# Side-chain replacements in a nanobody against Ta1429

The target was Ta1429, a UPF0159 protein from Thermoplasma acidophilum: EKVRLIKYSNEREEMQKVLALLMYPFAEDASGIISRIKAMELSEASAILERIRDLRKNRRMKVGRPFEAVNYVFEVTTNYGAFRDLQRHRFLSIVRKPLTVSYGFDVPPIIAKMPDLSEEYAEAMKDAERVYRIIKERYGAWIAQYAVPFAYRYPVVFTTNLAEATYFIELRSTPQAHFDLRDIAIRMYNEIKSVHPSLAGIIKFV

The starting binder was a nanobody (VHH) of 122 residues: QVQLVESGGALVQPGGSLRLSCAASGFTFDEYKMKWYRQAPGKEREWVATISKEGASTGYEDSVKGRFTISRDDARNTVYLQMNSLKPEDTAVYYCAKEGDQVKGSYEFDSWGQGTQVTVSS

Structure prediction before any mutation:
Amino acid sequence: EKVRLIKYSNEREEMQKVLALLMYPFAEDASGIISRIKAMELSEASAILERIRDLRKNRRMKVGRPFEAVNYVFEVTTNYGAFRDLQRHRFLSIVRKPLTVSYGFDVPPIIAKMPDLSEEYAEAMKDAERVYRIIKERYGAWIAQYAVPFAYRYPVVFTTNLAEATYFIELRSTPQAHFDLRDIAIRMYNEIKSVHPSLAGIIKFV
Amino acid sequence: QVQLVESGGALVQPGGSLRLSCAASGFTFDEYKMKWYRQAPGKEREWVATISKEGASTGYEDSVKGRFTISRDDARNTVYLQMNSLKPEDTAVYYCAKEGDQVKGSYEFDSWGQGTQVTVSS
């Protein structure tokens, strides 16, 4: 799977945390806010989040710091070129594996449309795999990484929060974004929606 | 021992409707979110819809929003997907899924059924 959501928490608990943080600056009594939020029906909590969504008029309007309280862990298996761009997002904490030939490679869409070029591209990748295996056997995996083309995939695990994920997803889901990052952004969005359908509503500009 | 059995898939013309069902057993049905996924030929499985355990919160993939409706009947341990205004791109095997058991550190779909084929031909 290209994008896996490895870790998330119970949506009701996460919604309660976000709402408590949103309401705290306006409360005279913190315990009163917590009690009200715990008693709140899911539909009422969702309606409040929808109102907050509606106040965001464009993707430059950030969601706010209370959404930093909702945390996710993703595993993304993508080519090295896309990984280099992913790691430029300073709000993402990233742990990666060494480059290897074990996860296959991506074919750029323009090449994929041309069967003769696709075949030639795949043969070039197989040649690089052979070189990698020779170098790895003789000099070890660290040095063999230099033989791995950018098109090869490898998994990375990163942590993020809903505020950072919203920013990343809304920035990279535009048609102008590089195809690989746009695909990752849309897949992350769908992963969050699949487990947190109410909270994912804050992600507006996809 | 979780069992999910999808049914209701058929061949249908564009613009048509289908209702998929998923009979669930082997777990306490009303304690879990239920989901639908689909997989078109040569493509990865993709998420389609989610319904909360209470039934009050639903989520949809953008291409089906407004056309598909997920629902659940806790008395019958069944989740449904009402599919209206079907398009050829909706052609896929549709899978029902139970939310994975929550274990600190990881969430994955622990259980899904064998699927039911939906074909929308022009």
């Amino acid at each position: 799977e290209k994008v896996r959501l490895i870790k998330y928490s119970n949506e009701r608990e996460e919604m309660q945390k976000v709402l408590a943080l949103l309401m705290y600056p306006f409360a005279e009594d913190a315990s009163g806010i917590i009690s009200r939020i715990k008693a709140m029906e899911l539909s009422e909590a969702s309606a409040i989040l929808e109102r907050i969504r509606d106040l965001r008029k464009n993707r430059r309007m950030k969601v706010g710091r209370p959404f930093e309280a909702v945390n996710y862990v993703f595993e993304v298996t993508t080519n090295y070129g896309a990984f280099r761009d992913l790691q430029r997002h300073r709000f993402l904490s990233i742990v990666r594996k060494p480059l290897t030939v074990s996860y296959g490679f991506d074919v750029p869409p323009i090449i994929a449309k041309m069967p003769d070029l696709s075949e030639e591209y795949a043969e070039a990748m197989k040649d690089a795999e052979r070189v990698y295996r020779i170098i790895k056997e003789r000099y070890g995996a660290w040095i063999a990484q230099y033989a791995v083309p950018f098109a090869y995939r490898y998994p990375v695990v990163f942590t993020t929060n809903l505020a950072e994920a919203t920013y990343f997803i809304e920035l990279r889901s535009t048609p102008q974004a590089h195809f690989d990052l746009r695909d990752i952004a849309i897949r992350m969005y769908n992963e969050i929606k699949s487990v947190h359908p109410s909270l994912a509503g804050i992600i507006k500009f996809v | 021992q979780v069992q999910l059995v999808e049914s209701g898939g058929a061949l249908v013309q564009p613009g048509g409707s289908l209702r998929l069902s998923c009979a669930a057993s082997g777990f306490t049905f009303d304690e879990y979110k239920m989901k639908w996924y689909r997989q078109a030929p040569g493509k990865e499985r993709e998420w389609v819809a989610t319904i909360s355990k209470e039934g009050a919160s639903t989520g949809y993939e953008d291409s089906v929003k407004g056309r598909f409706t997920i629902s659940r009947d806790d008395a019958r341990n069944t989740v449904y997907l009402q599919m209206n205004s079907l398009k050829p791109e909706d052609t896929a095997v549709y899978y029902c899924a139970k939310e994975g058991d929550q274990v600190k550190g990881s969430y994955e779909f622990d259980s899904w059924g064998q699927g039911t084929q939906v074909t929308v031909s022009s």

The site joined a mostly helical stretch of the target, Arg187 to Ser198, with residues near its N-terminus. Numbering runs sequentially along each chain and follows no antibody scheme.

At the start, the binder's Lys33, Glu44 and Asp62 formed salt bridges with target Glu11, Arg187 and Lys193, respectively, and its framework Trp47 lay against target Asn190, Lys193 and Ser194. However plausible they look, all structures and binding effects described here were computed, not measured.

## 1. Lys35→Leu

Lys35, in the binder's CDR1, only brushed target Ser194 and Val195. Engineered into the starting design, Lys35→Leu was predicted to loosen binding greatly and was dropped. The variant could not be placed reliably on the target, suggesting that lysine's charge or reach mattered despite its light contact.

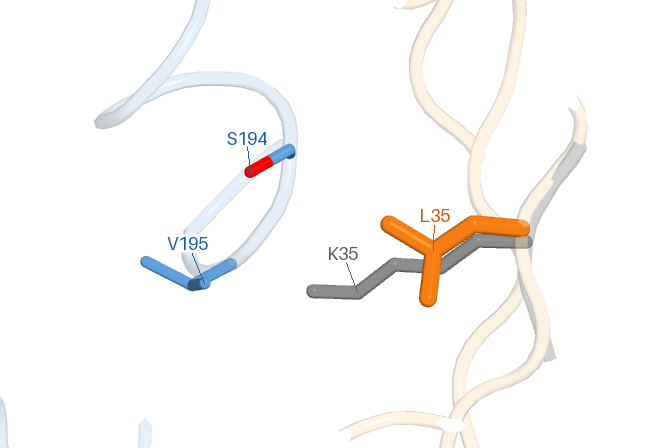
Lys35→Leu beside target Ser194 and Val195, with the old side chain gray, the new one orange and target residues blue. In every panel, a dashed line is a polar contact in that particular model; a bond that most other predictions lack is treated as absent in the text.

## 2. Lys35→Gln

The same lysine, at the edge of target Ser194 and Val195, was exchanged for polar, uncharged glutamine. In silico, this lowered affinity sharply, so lysine stayed. The binding position was again uncertain, and polarity alone seemed no substitute for a long, positive side chain.

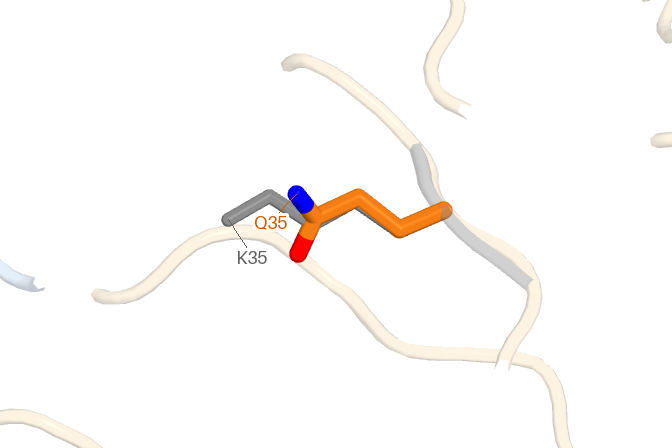
Lys35→Gln, with the old binder laid onto the new pose and no target residue near enough to draw.

## 3. Lys35→Arg

Arginine kept the positive charge of the lysine that grazed target Ser194 and Val195. When Lys35→Arg was introduced, predicted binding improved, making this the best design so far.

Arg35 settled against both residues and hydrogen-bonded to the Ser194 backbone, while binder Tyr107 gained contact with target Ser9. Arginine's longer reach and broad, hydrogen-donating tip probably closed a gap that lysine had left.

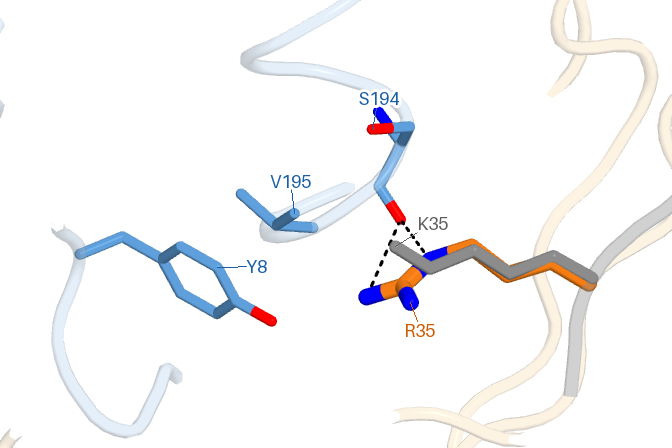
Lys35→Arg with target Tyr8, Ser194 and Val195.

## 4. Gly105→Ser

Gly105, in CDR3, skimmed target Lys7, Tyr8 and Ser9. For the Gly105→Ser variant, computed binding strength shrank drastically, and glycine was kept. No dependable complex emerged. The loop may have needed glycine's small size or its tolerance of unusual backbone angles.

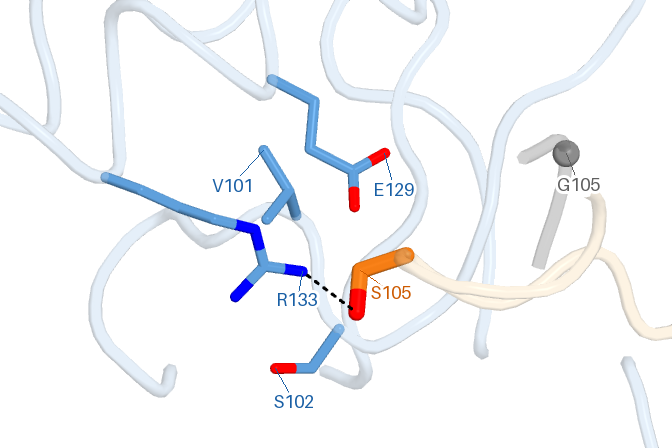
Gly105→Ser with target Val101, Ser102, Glu129 and Arg133, the old binder overlaid on the new pose.

## 5. Thr50→Asn

Thr50, in CDR2, hydrogen-bonded to the backbone of target Ser194 and nestled against that residue and Pro197. With the best design so far as the baseline, Thr50→Asn lowered predicted affinity steeply and was discarded.

The bound arrangement became unclear. Asparagine can also donate hydrogen bonds, so threonine's compact, branched shape may have been what suited this spot.

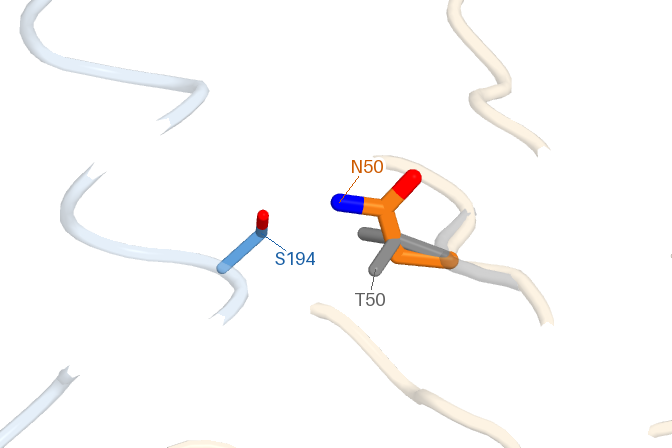
Thr50→Asn with target Ser194, the old binder overlaid on the new pose.

## 6. Ala56→Gly, Gly59→Ala and Gln102→Tyr

This variant combined Ala56→Gly and Gly59→Ala in CDR2 with Gln102→Tyr in CDR3. The old residues made glancing contact with target Leu42, Pro197 and Asn10, respectively. Engineered into the best design so far, the trio tightened modelled binding and was carried forward.

Gly56 had no lasting contact, but Ala59 rested against target Lys193 and Pro197, and Tyr102 against target Ser9 and Asn10. The binder's Lys33 and Ser57 also closed in on Pro197. The added methyl group and aromatic ring plausibly filled out the interface, though no single replacement could be credited.

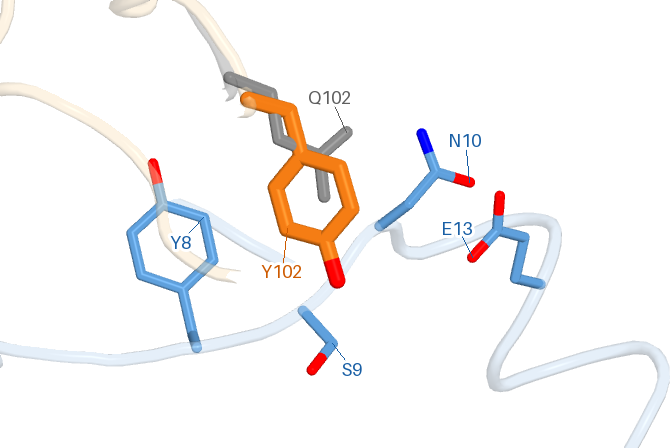
Gln102→Tyr with target Tyr8, Ser9, Asn10 and Glu13.

## 7. Thr50→Trp

Tryptophan replaced the threonine that sat against target Pro197 and bonded to the Ser194 backbone. In silico, Thr50→Trp cut affinity severely, so threonine stayed. The nanobody found no well-defined placement. As with asparagine, a larger side chain probably fitted poorly in this space.

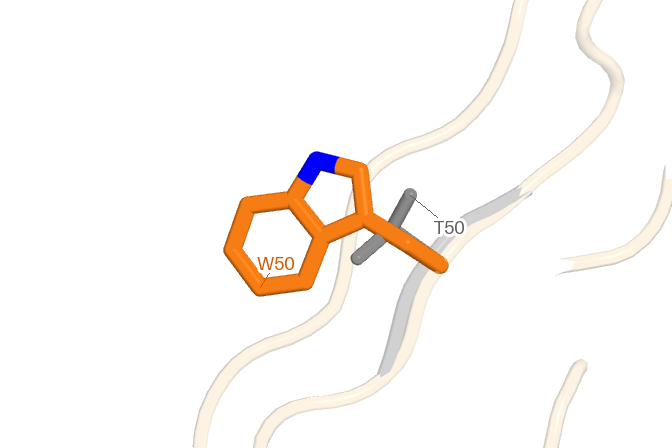
Thr50→Trp, with the old binder laid onto the new pose and no target residue near enough to draw.

## 8. Lys33→Leu

Lys33, in CDR1, formed a salt bridge with target Glu11 and leaned on Pro197. When Lys33→Leu was introduced, predicted binding was essentially unchanged, and the replacement was not adopted.

Leu33 only grazed target Ser194, Val195 and Pro197. Binder Arg35 lost its packing, while binder Ser57 gained some against target Ser198. Binder Glu44 traded its bridge to target Arg187 for a hydrogen bond to the backbone of the like-charged Glu1. Both salt bridges thus appeared dispensable, perhaps because the new contacts compensated.

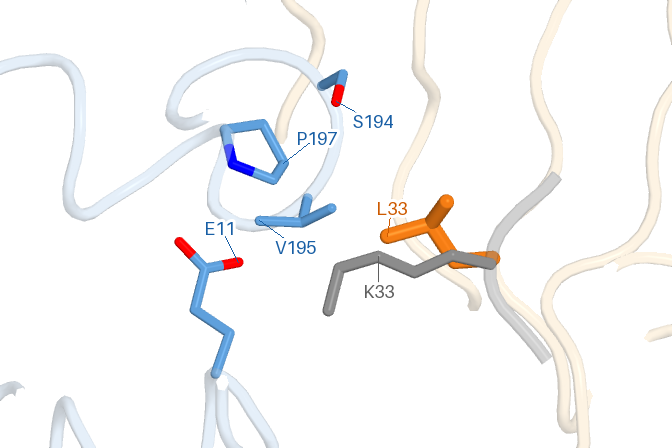
Lys33→Leu with target Glu11, Ser194, Val195 and Pro197.

## 9. Arg35→Gln

Binder Arg35 lay against target Ser194 and Val195, bonding to the former's backbone. For the Arg35→Gln variant, expected binding strength fell a long way, and arginine remained. No trustworthy bound structure resulted, again pointing to a need for length and positive charge here.

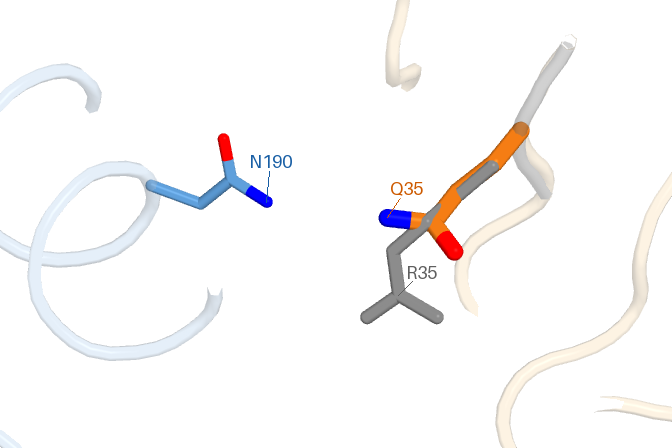
Arg35→Gln with target Asn190, the old binder overlaid on the new pose.

## 10. Tyr107→Phe

Tyr107, in CDR3, stretched across target Tyr8, Ser9 and Asn10 and hydrogen-bonded to Asn10. Relative to the best design so far, Tyr107→Phe greatly lowered computed affinity and was set aside.

The ring now met target Ile6 and Lys7. Elsewhere, binder Lys33 lost target Glu11 and Pro197, and binder Glu44 moved against target Glu1 and Lys2. Since phenylalanine lacks only the hydroxyl, that group likely helped hold the interface in register.

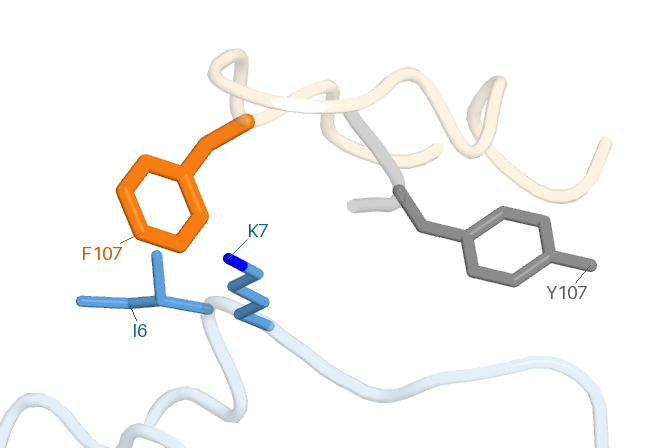
Tyr107→Phe with target Ile6 and Lys7, the old binder overlaid on the new pose.

## 11. Lys53→Phe

Lys53, in CDR2, had no consistent contact with the target. Built into the best design so far, Lys53→Phe tightened predicted binding and was carried forward. Phe53 made no lasting contact either, so the contacts did not explain the gain.

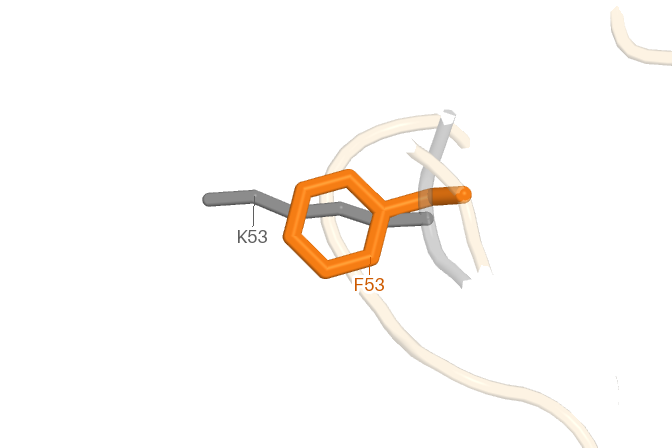
Lys53→Phe, with no target residue near enough to draw.

## 12. Glu54→Val

Glu54, also in CDR2, formed a salt bridge with target Arg12 and lay against Leu42. In silico, Glu54→Val lowered affinity, so glutamate stayed.

Val54 scarcely reached Leu42. The binder's Phe53, Gly55 and Ser57 gained contacts with target Leu42, Ser43 and Ser46, respectively, while its Arg35 lost packing against Ser194. The gains apparently could not offset the missing charge pair and packing.

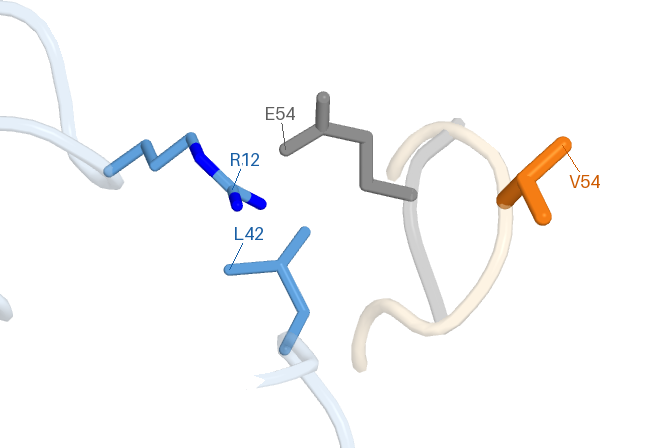
Glu54→Val with target Arg12 and Leu42.

## 13. Ser57→Met and Tyr107→Leu

Ser57, in CDR2, touched target Pro197 and hydrogen-bonded to Ser198, while binder Tyr107 covered target Tyr8 to Asn10. When Ser57→Met and Tyr107→Leu were introduced together, modelled binding weakened dramatically, and neither was kept.

The complex was too uncertain to interpret. Both replacements removed a hydroxyl from a hydrogen-bonding residue, and either or both could have been responsible.

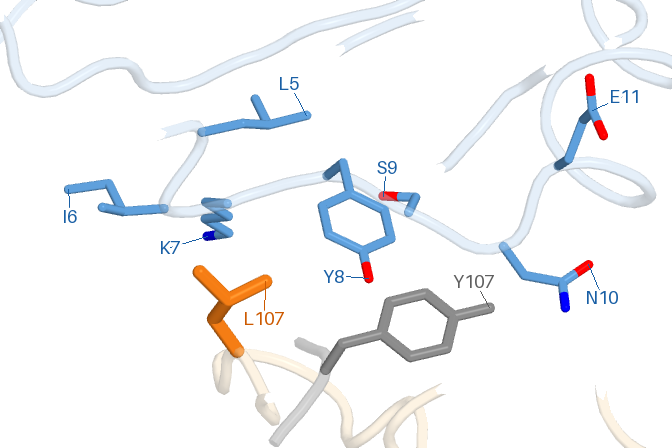
Tyr107→Leu with target residues Leu5 through Glu11.

## 14. Arg35→Phe and Glu54→Ile

Binder Arg35 now hydrogen-bonded to target Tyr8 as well as the Ser194 backbone, and binder Glu54 paired with target Arg12. For the variant carrying Arg35→Phe and Glu54→Ile, predicted binding strength plunged, and both were dropped.

No clear binding geometry emerged. Hydrophobic side chains cannot make those polar bonds, a likely cause that fitted the earlier results at both positions, although the two effects could not be separated.

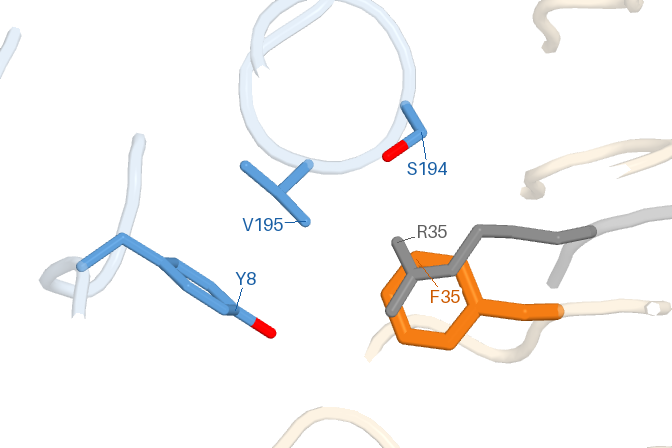
Arg35→Phe with target Tyr8, Ser194 and Val195.

## The final design

Variant 11 was the best overall and was predicted to bind far better than the start, with a confidently modelled interface. It carried Lys35→Arg, Lys53→Phe, Ala56→Gly, Gly59→Ala and Gln102→Tyr.

Its sequence was: QVQLVESGGALVQPGGSLRLSCAASGFTFDEYKMRWYRQAPGKEREWVATISFEGGSTAYEDSVKGRFTISRDDARNTVYLQMNSLKPEDTAVYYCAKEGDYVKGSYEFDSWGQGTQVTVSS

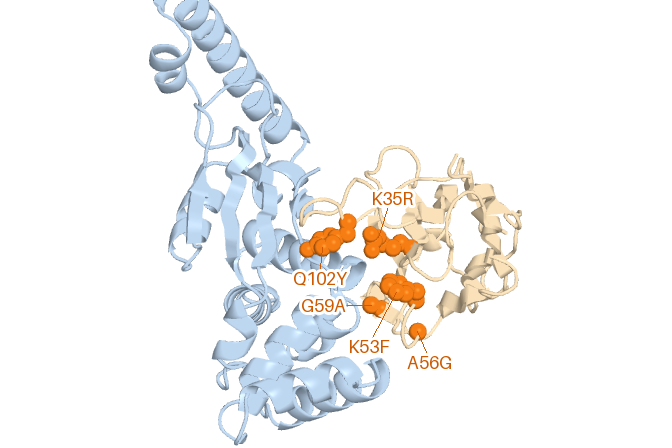
The final complex, with the target pale blue, the binder pale orange and side chains that differ from the start as orange spheres.

## What Ta1429 wants from a binder

Around target Ser194 to Pro197, the predictions favored a long, positive hydrogen-bond donor at binder position 35, with arginine ahead of lysine, and compact threonine at 50. Both bonded to the Ser194 backbone. The binder's Trp47, Ser57, Ala59, Tyr60 and Asp62 completed this patch, though none was tested alone.

Along target Tyr8 to Arg12, they favored tyrosine with its hydroxyl at binder position 107, glycine at 105 and acidic glutamate at 54. The binder's Glu99 and Tyr102 added contacts of untested individual value. Phenylalanine at 53 helped for unclear reasons, and position 33 tolerated leucine.

The predictions argued against uncharged residues at binder position 35, larger ones at 50 or 105, and hydrophobic substitutes for the polar groups at 54 and 107.